# A helical minibinder against a DjlA domain protein

The starting design was a 63-residue minibinder that laid two helices against a largely helical site. Its target was a co-chaperone DjlA N-terminal domain-containing protein from Bacteroidota.

Target sequence: MSSFSHIFDSGEQARQKGHFRNLVMLARVDGKVSLAENQLLKRIATKLSLTDEQVAEICENPDDYPFIPPVTREERYERFIQLIQLLGVDGNMDENETKLVRRLGIELGFTPERIDEKFPIILEHLRKGMNREEVIRIVI

Starting design: DEEEEEEYRMRFLIQKVFSLLSIIDQLEKILEDDDDDAVEVIEKLIKWLRPVIRELFRIMAQQ

Structure prediction before any mutation:
Amino acid sequence: MSSFSHIFDSGEQARQKGHFRNLVMLARVDGKVSLAENQLLKRIATKLSLTDEQVAEICENPDDYPFIPPVTREERYERFIQLIQLLGVDGNMDENETKLVRRLGIELGFTPERIDEKFPIILEHLRKGMNREEVIRIVI
Amino acid sequence: DEEEEEEYRMRFLIQKVFSLLSIIDQLEKILEDDDDDAVEVIEKLIKWLRPVIRELFRIMAQQ
């Protein structure tokens, strides 16, 4: 526990800090990520309402800011739909990739039955050009 | 054993994928707020993040 204010973070603040922490760690893994320089990270932190002190704290103490998975049904659907949108809209998922999407859905908190029901519906509507908010309203 | 270590690594990678997707979602919301100074930079970051996530997914699917 690195700062007093950290222990009183709301659930959303803690999740946003974990997301920012992972962005920082990703930006520092490969020198080919020069587009994610400190200036960009500072702008992102500002949009997430993180102060310079909070950013420095996250960078120096990443283990204090773990990833926190989505907790609401809407958040779970948003992430699942986003995943399918990124990976499946072009229609080229093989069997192993399909199995991995199922595994990712289980990690989000869906049952296998719910995944099998919703996945083809989600993919169909995304391929028709619907955005994520529209698809959520159909499948939630 | 080796299978248990692979499963632990897979769960770690899964959490990274979801975190990166959430970051893209937040960046897209920033673009909706119309911050002219940041638009090009944010668009480049999103363009970079999407293939990174796809490559992570491909690596994970081969496990």

Nothing here was measured: the structures were predicted, and every binding outcome was inferred from them.

On binder helix 1, I14 and F18 met a greasy patch around target L104, while D25 formed salt bridges with target R79 and R132. Helix 2 set L45 against target L40 and I44, and F57 near target L87 and L100. Each mutant was made from, and compared with, the best design so far, which we will call the parent.

## Helix 1 and the patch around target F67 and L104

The first mutant combined I14K and K44I. I14 had rested against target R103, L104 and E107, while K44 had no steady partner. Predicted binding was sharply reduced, and the binder could not be placed reliably. Pushing a charge toward a leucine and an arginine was a plausible cause.

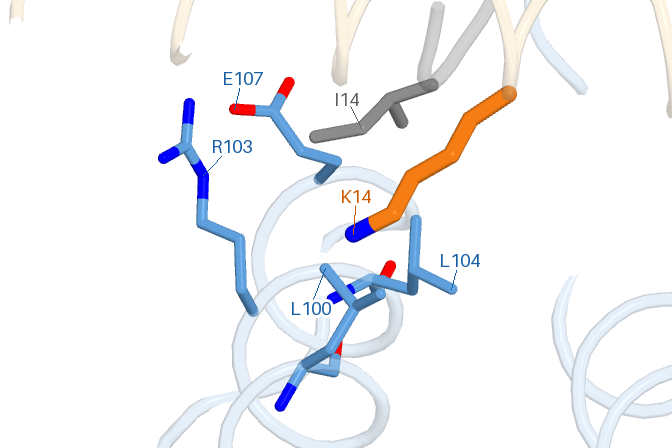
I14K laid onto the parent's pose, with the old side chain gray, the new one orange, and target L100, R103, L104 and E107 blue. Here and below, any dashes link polar atoms that lie close in one sampled model; the text goes by what most predictions agree on, which may be fewer bonds.

Next came L13Y and Q15R. L13 had no regular contact, and Q15 lay against target F67. Predicted binding improved, and this mutant became the parent. R15 kept that contact and Y13 found none, while binder D37 gained a salt bridge to target R43. The local contacts did not explain the gain.

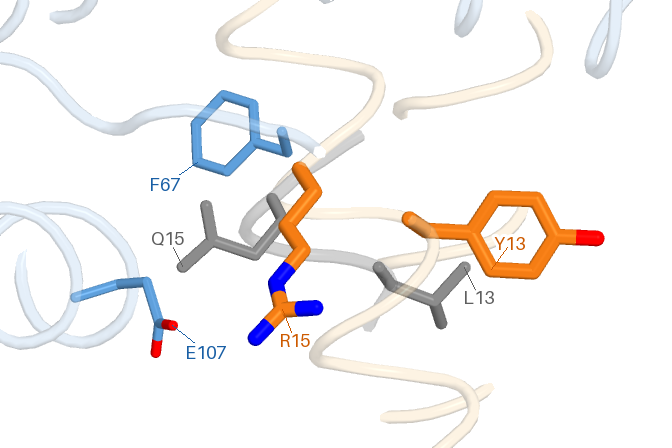
Q15R and L13Y with target F67 and E107.

## The middle of helix 1

M10N, L21Y and A38Q came together. M10 had touched target R103, L21 had lain against target Q82 with a backbone hydrogen bond, and A38 had grazed target K47. The predicted loss was large, with no dependable pose. Tyrosine may have been too bulky at position 21.

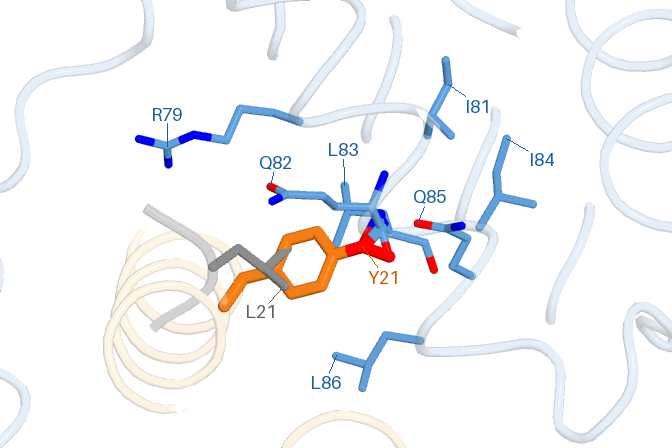
L21Y with target R79, Q82, L83 and L86.

Another mutant carried D25K, D37N and F57Y. D25 had paired with target R79 and R132, D37 with target R43 and K47, and F57 had met target N96, E97 and L100. It was predicted to bind far more weakly, and its placement was uncertain. Lysine facing the arginines was probably repelled, although the other replacements could also have hurt.

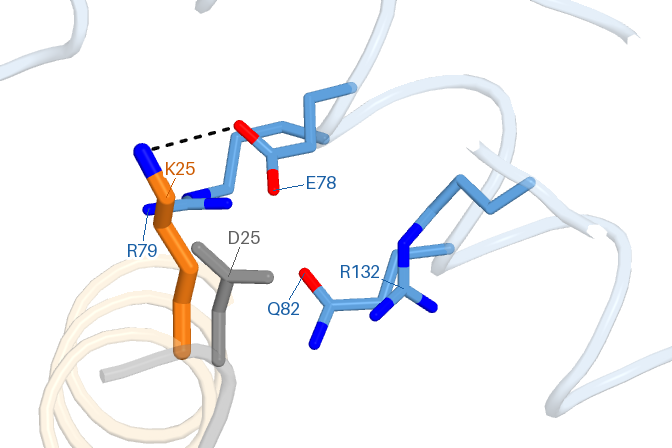
D25K with target E78, R79, Q82 and R132.

S19Q, E28A and L45M altered, respectively, a hydrogen bond partner of target N22, a salt bridge partner of target R132 and a neighbor of target I44. A large predicted loss followed. No convincing complex emerged, so crowding by the longer glutamine remained only a guess.

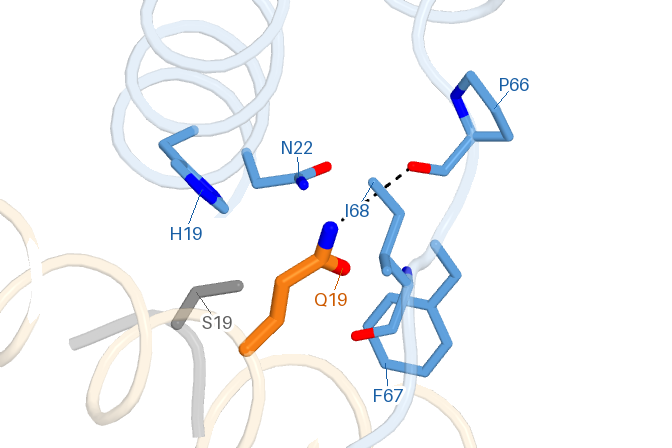
S19Q with target H19, N22 and F67.

## Around target L100 and R103

M10F, F12I and R50Q were tried together. M10 had leaned on target R103 and F12 on target V29, while R50 had no lasting contact. The mutant was predicted to bind more tightly and became the parent. F10 stayed on target R103, I12 and Q50 had no steady partners, and binder I53 reached target L100. An aromatic face against arginine may have helped, but that replacement was not tested alone.

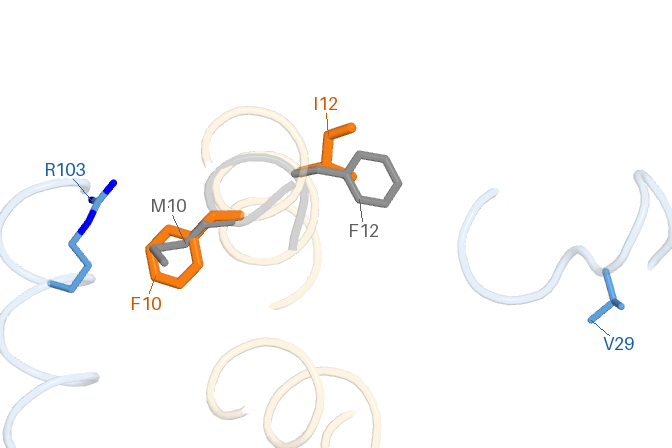
M10F and F12I with target V29 and R103.

Then came L21A, I53A and F57L. L21 had contacted target Q82 and L83, I53 target L86 and L100, and F57 target N96, E97 and L100. Predicted binding was greatly reduced. The binder shifted, with A21 keeping only its backbone hydrogen bond, A53 touching only target L86, and L57 meeting target L86, L87 and L100. The smaller side chains probably left this leucine-rich surface underfilled.

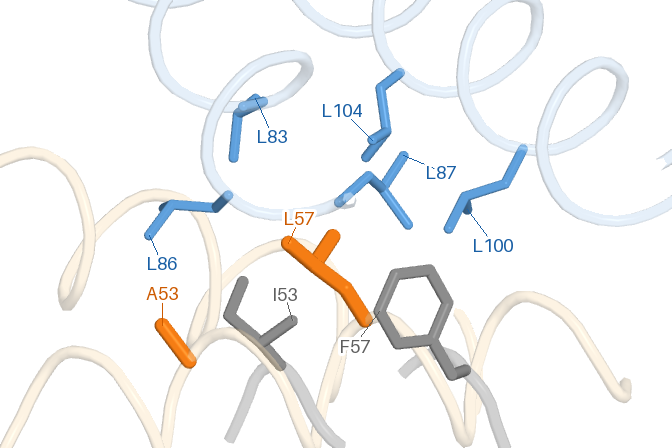
F57L and I53A with target L83, L86, L87 and L100, the parent laid onto the mutant's pose.

## Contacts across both helices

The next replacements were D25Y, W48T and L49Y. D25 had bridged to the target's arginines, W48 had nestled among target L23, L26, A27, E37, L40 and L41, and L49 had touched target L86. The result was a large predicted loss without a trustworthy pose. Threonine could hardly fill the tryptophan's space, and removing the acid may have added to the cost.

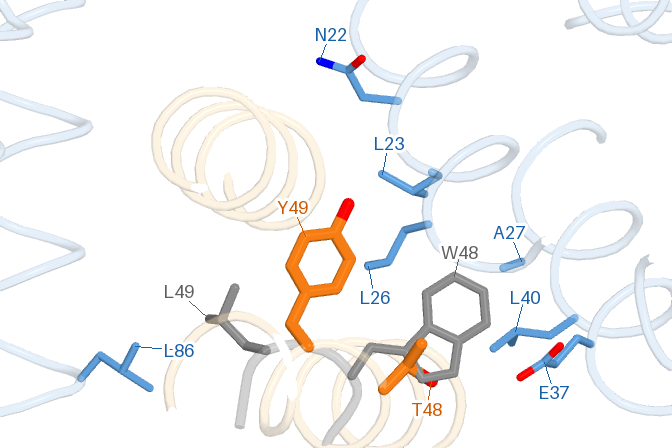
W48T and L49Y laid onto the parent's pose, with target L23, L26, L40 and L86.

R11Q, K29F and L56G followed. R11 had brushed target E107, K29 had paired with target E78, and L56 had covered target L100. This mutant was predicted to bind much more weakly. Q11 made only glancing contact, and F29 and G56 held none. The missing salt bridge and packing probably mattered, and glycine may have loosened helix 2.

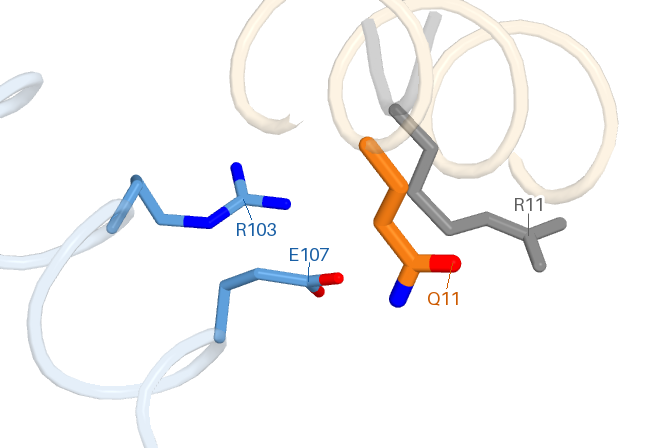
R11Q with target R103 and E107.

## Target H19 and the charged rims

Another mutant combined S19H, E28D and I30Y. S19 had hydrogen-bonded to target H19 and N22, E28 had paired with target R132, and I30 had touched target K47. Predicted binding was markedly reduced. The new histidine met target N22, L26 and F67 without those hydrogen bonds, while D28 and Y30 only skimmed the surface. As with S19Q, a larger residue may have fitted less well than serine.

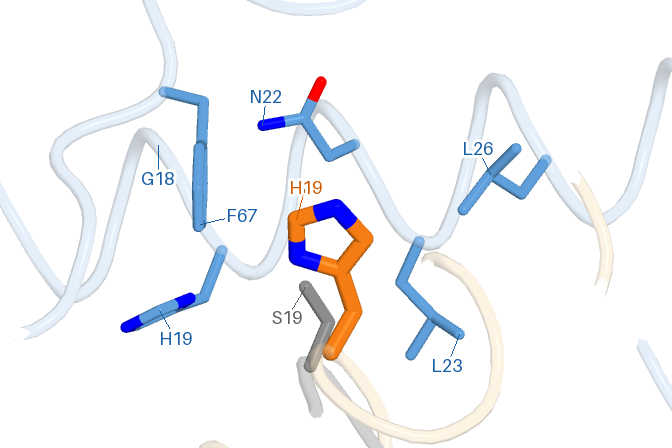
S19H with target H19, N22, L26 and F67.

D25S, A38E and E40Y rearranged the acids. D25 had engaged target R79 and R132, A38 target K47, and E40 target R43. The predicted loss was large. S25 hydrogen-bonded to target E78 and R79, E38 bridged to target R43 and K47, and Y40 had no steady partner. The new interactions apparently did not repay those lost, including binder K29's bridge to target E78.

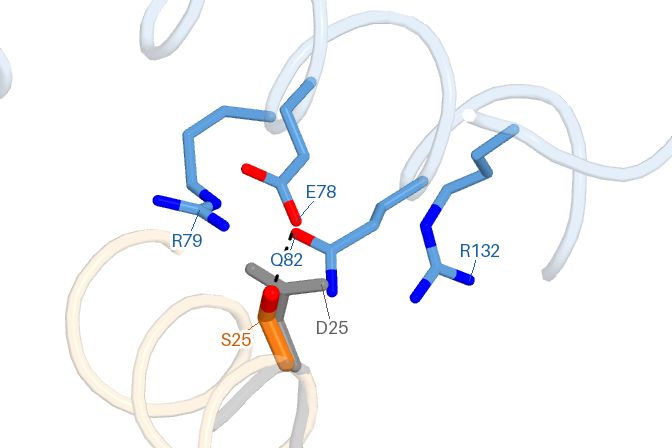
D25S with target E78, R79, Q82 and R132.

Next were F10D, I23F and W48L. F10 had lain on target R103, I23 against target H19, L23 and L48, and W48 in its leucine-lined hollow. Predicted binding was severely reduced, leaving no credible pose. Shrinking the tryptophan was again a suspect, as were charge at position 10 and crowding at 23.

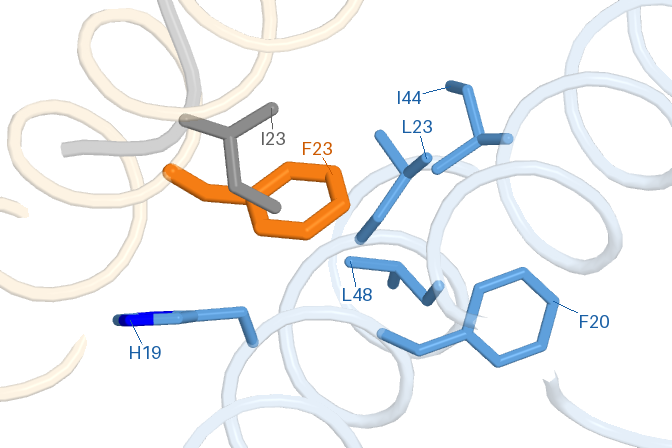
I23F with target H19, F20, L23, I44 and L48.

R15A, I23E and D35N changed the contact with target F67, the same isoleucine, and a loop residue paired with target K47. The mutant was predicted to bind far more weakly. A15 still touched target F67, but N35 lost the salt bridge, and E23 sat against target L23 and L48. Burying an acid beside leucines was probably costly.

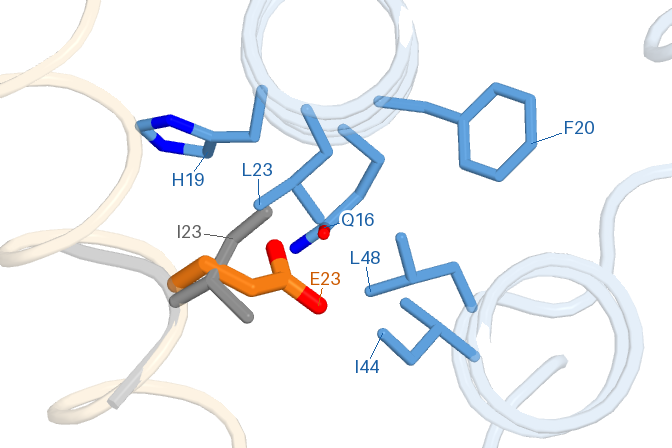
I23E with target H19, L23, I44 and L48.

K16G, S22A and A61K came next. K16 had rested on target L26, S22 had touched target R79 and hydrogen-bonded to target H19, and A61 had no steady contact. The predicted gain was large, making this the parent. A22 kept both neighbors without the hydrogen bond, while G16 and K61 made only faint contact. Binder R9 now bridged to target D30, and binder I12 reached target M25 and L26. Removing the long lysine may have let helix 1 settle closer, though no replacement could be credited alone.

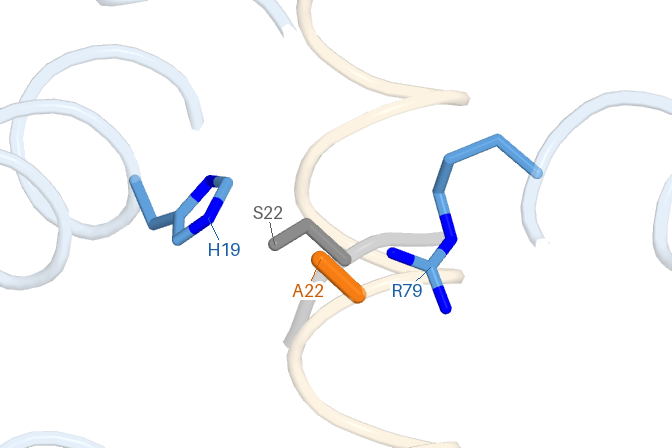
S22A with target H19 and R79.

## The flanks near target I44 and V29

L45E, L56V and I59K all fell on helix 2. L45 had touched target I44 and L56 target L100, while I59 had no regular partner. Predicted binding was greatly reduced. E45 bridged to target R43 and K59 to target D30, and V56 moved to target L26. The added salt bridges seemed a poor exchange for the original hydrophobic contacts.

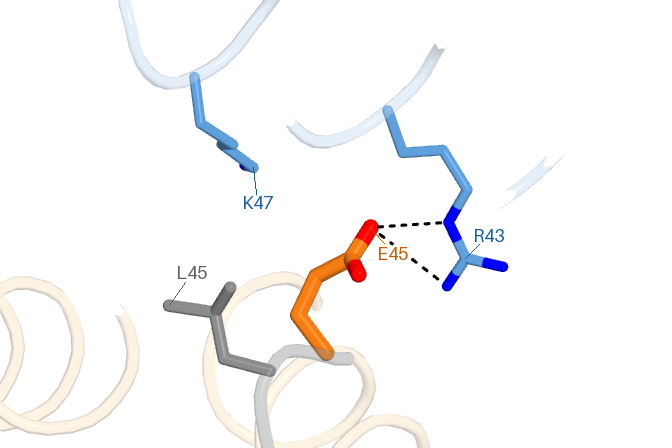
L45E with target R43 and K47, the parent laid onto the mutant's pose.

F10R was paired with I12H. F10 had covered target R103, and I12 had met target M25, L26 and V29. There was a predicted loss. R10 held no steady contact, perhaps repelled by the target's arginine, and the more polar H12 no longer reached target L26.

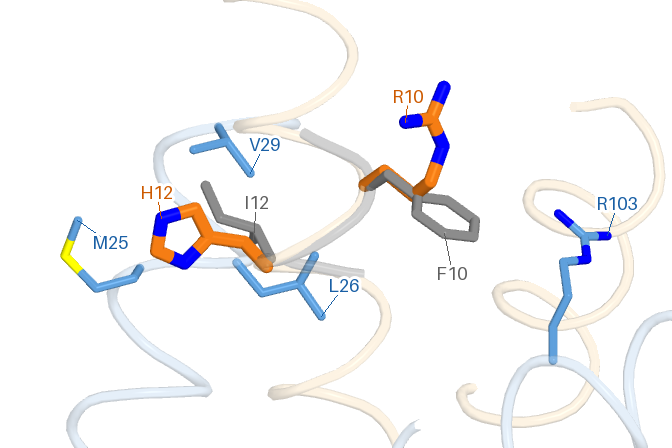
I12H and F10R with target M25, L26, V29 and R103.

## The hydrophobic surface around target L104

Another mutant carried I14A, D37G and L45E. I14 had contacted target L104 and E107, D37 had bridged to target R43 and K47, and L45 had touched target I44. It was predicted to bind more weakly. A14 kept only target E107, G37 lost the bridges, and E45 lay against target K47. Binder F10 reached target L100 and L104, possibly cushioning the lost packing.

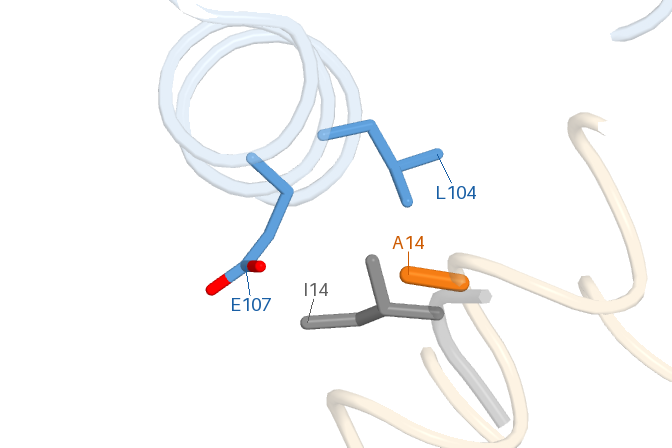
I14A with target L104 and E107.

Then came F18I, D25S and I30E. F18 had sat among target F67, L104, E107 and L108, D25 had paired with target R79 and R132, and I30 had no stable contact. Predicted binding was essentially unchanged, and the parent stayed. I18 kept the same neighbors, S25 hydrogen-bonded to target E78, and E30 found no partner. Evidently neither the ring at 18 nor the acid at 25 was essential in this combination.

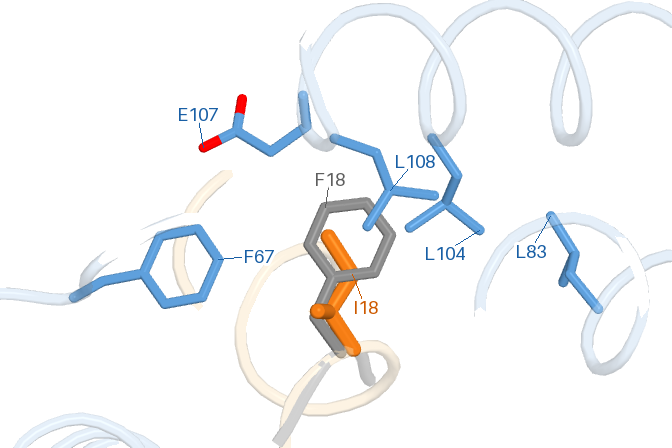
F18I with target F67, L83, L104, E107 and L108.

D25S was also combined with F57L. D25 had held the same bridges, and F57 had contacted target L87, N96, E97 and L100. Predicted binding was reduced. S25 hydrogen-bonded to target E78, R79 and Q82, while L57 touched only target L86 and L87. Since D25S had just been tolerated, albeit in different company, losing the ring was the likelier cause.

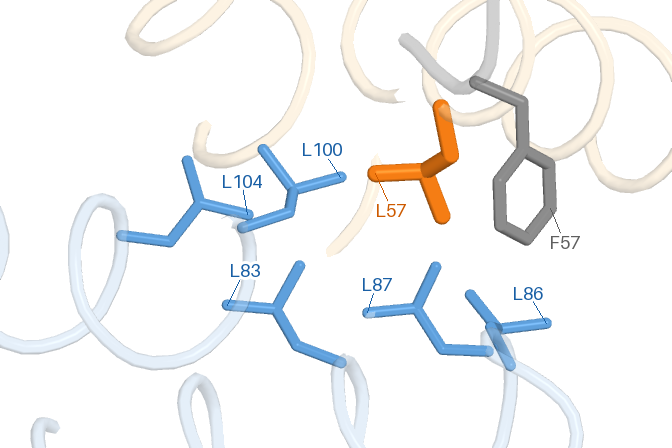
F57L with target L86, L87, L100 and L104, the parent laid onto the mutant's pose.

## The whole interface

The best design carried L13Y and Q15R, then M10F, F12I and R50Q, and then K16G, S22A and A61K. It was predicted to bind far more tightly than the starting design.

Final design: DEEEEEEYRFRIYIRGVFSLLAIIDQLEKILEDDDDDAVEVIEKLIKWLQPVIRELFRIMKQQ

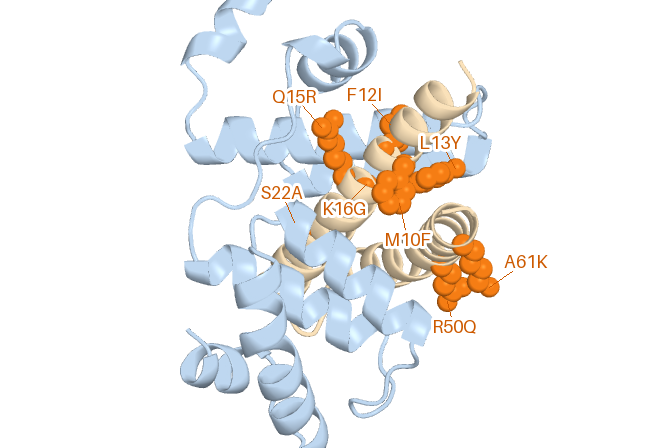
The final complex, with the target pale blue, the binder pale orange, and side chains that differ from the start as orange spheres.

So what did this target want? Because replacements came in groups, each preference remained an inference. The predictions favored a hydrophobic binder face built from I14, L21, I23, L45, I53 and L56, with large aromatics at W48 and F57, and either phenylalanine or isoleucine at 18. They also favored F10 against target R103, a nonpolar residue at 12, and small side chains at 16, 19 and 22, with serine at 19 supplying hydrogen bonds.

Around the rim, the predictions favored binder acids at 35, 37 and 40 facing target R43 and K47, and binder K29 facing target E78. D25 suited the target's arginines but was replaceable in one setting. The changes to avoid were putting charge into the hydrophobic face, shrinking the anchors at 48 and 57, crowding the middle of helix 1, and trading nonpolar packing for extra salt bridges.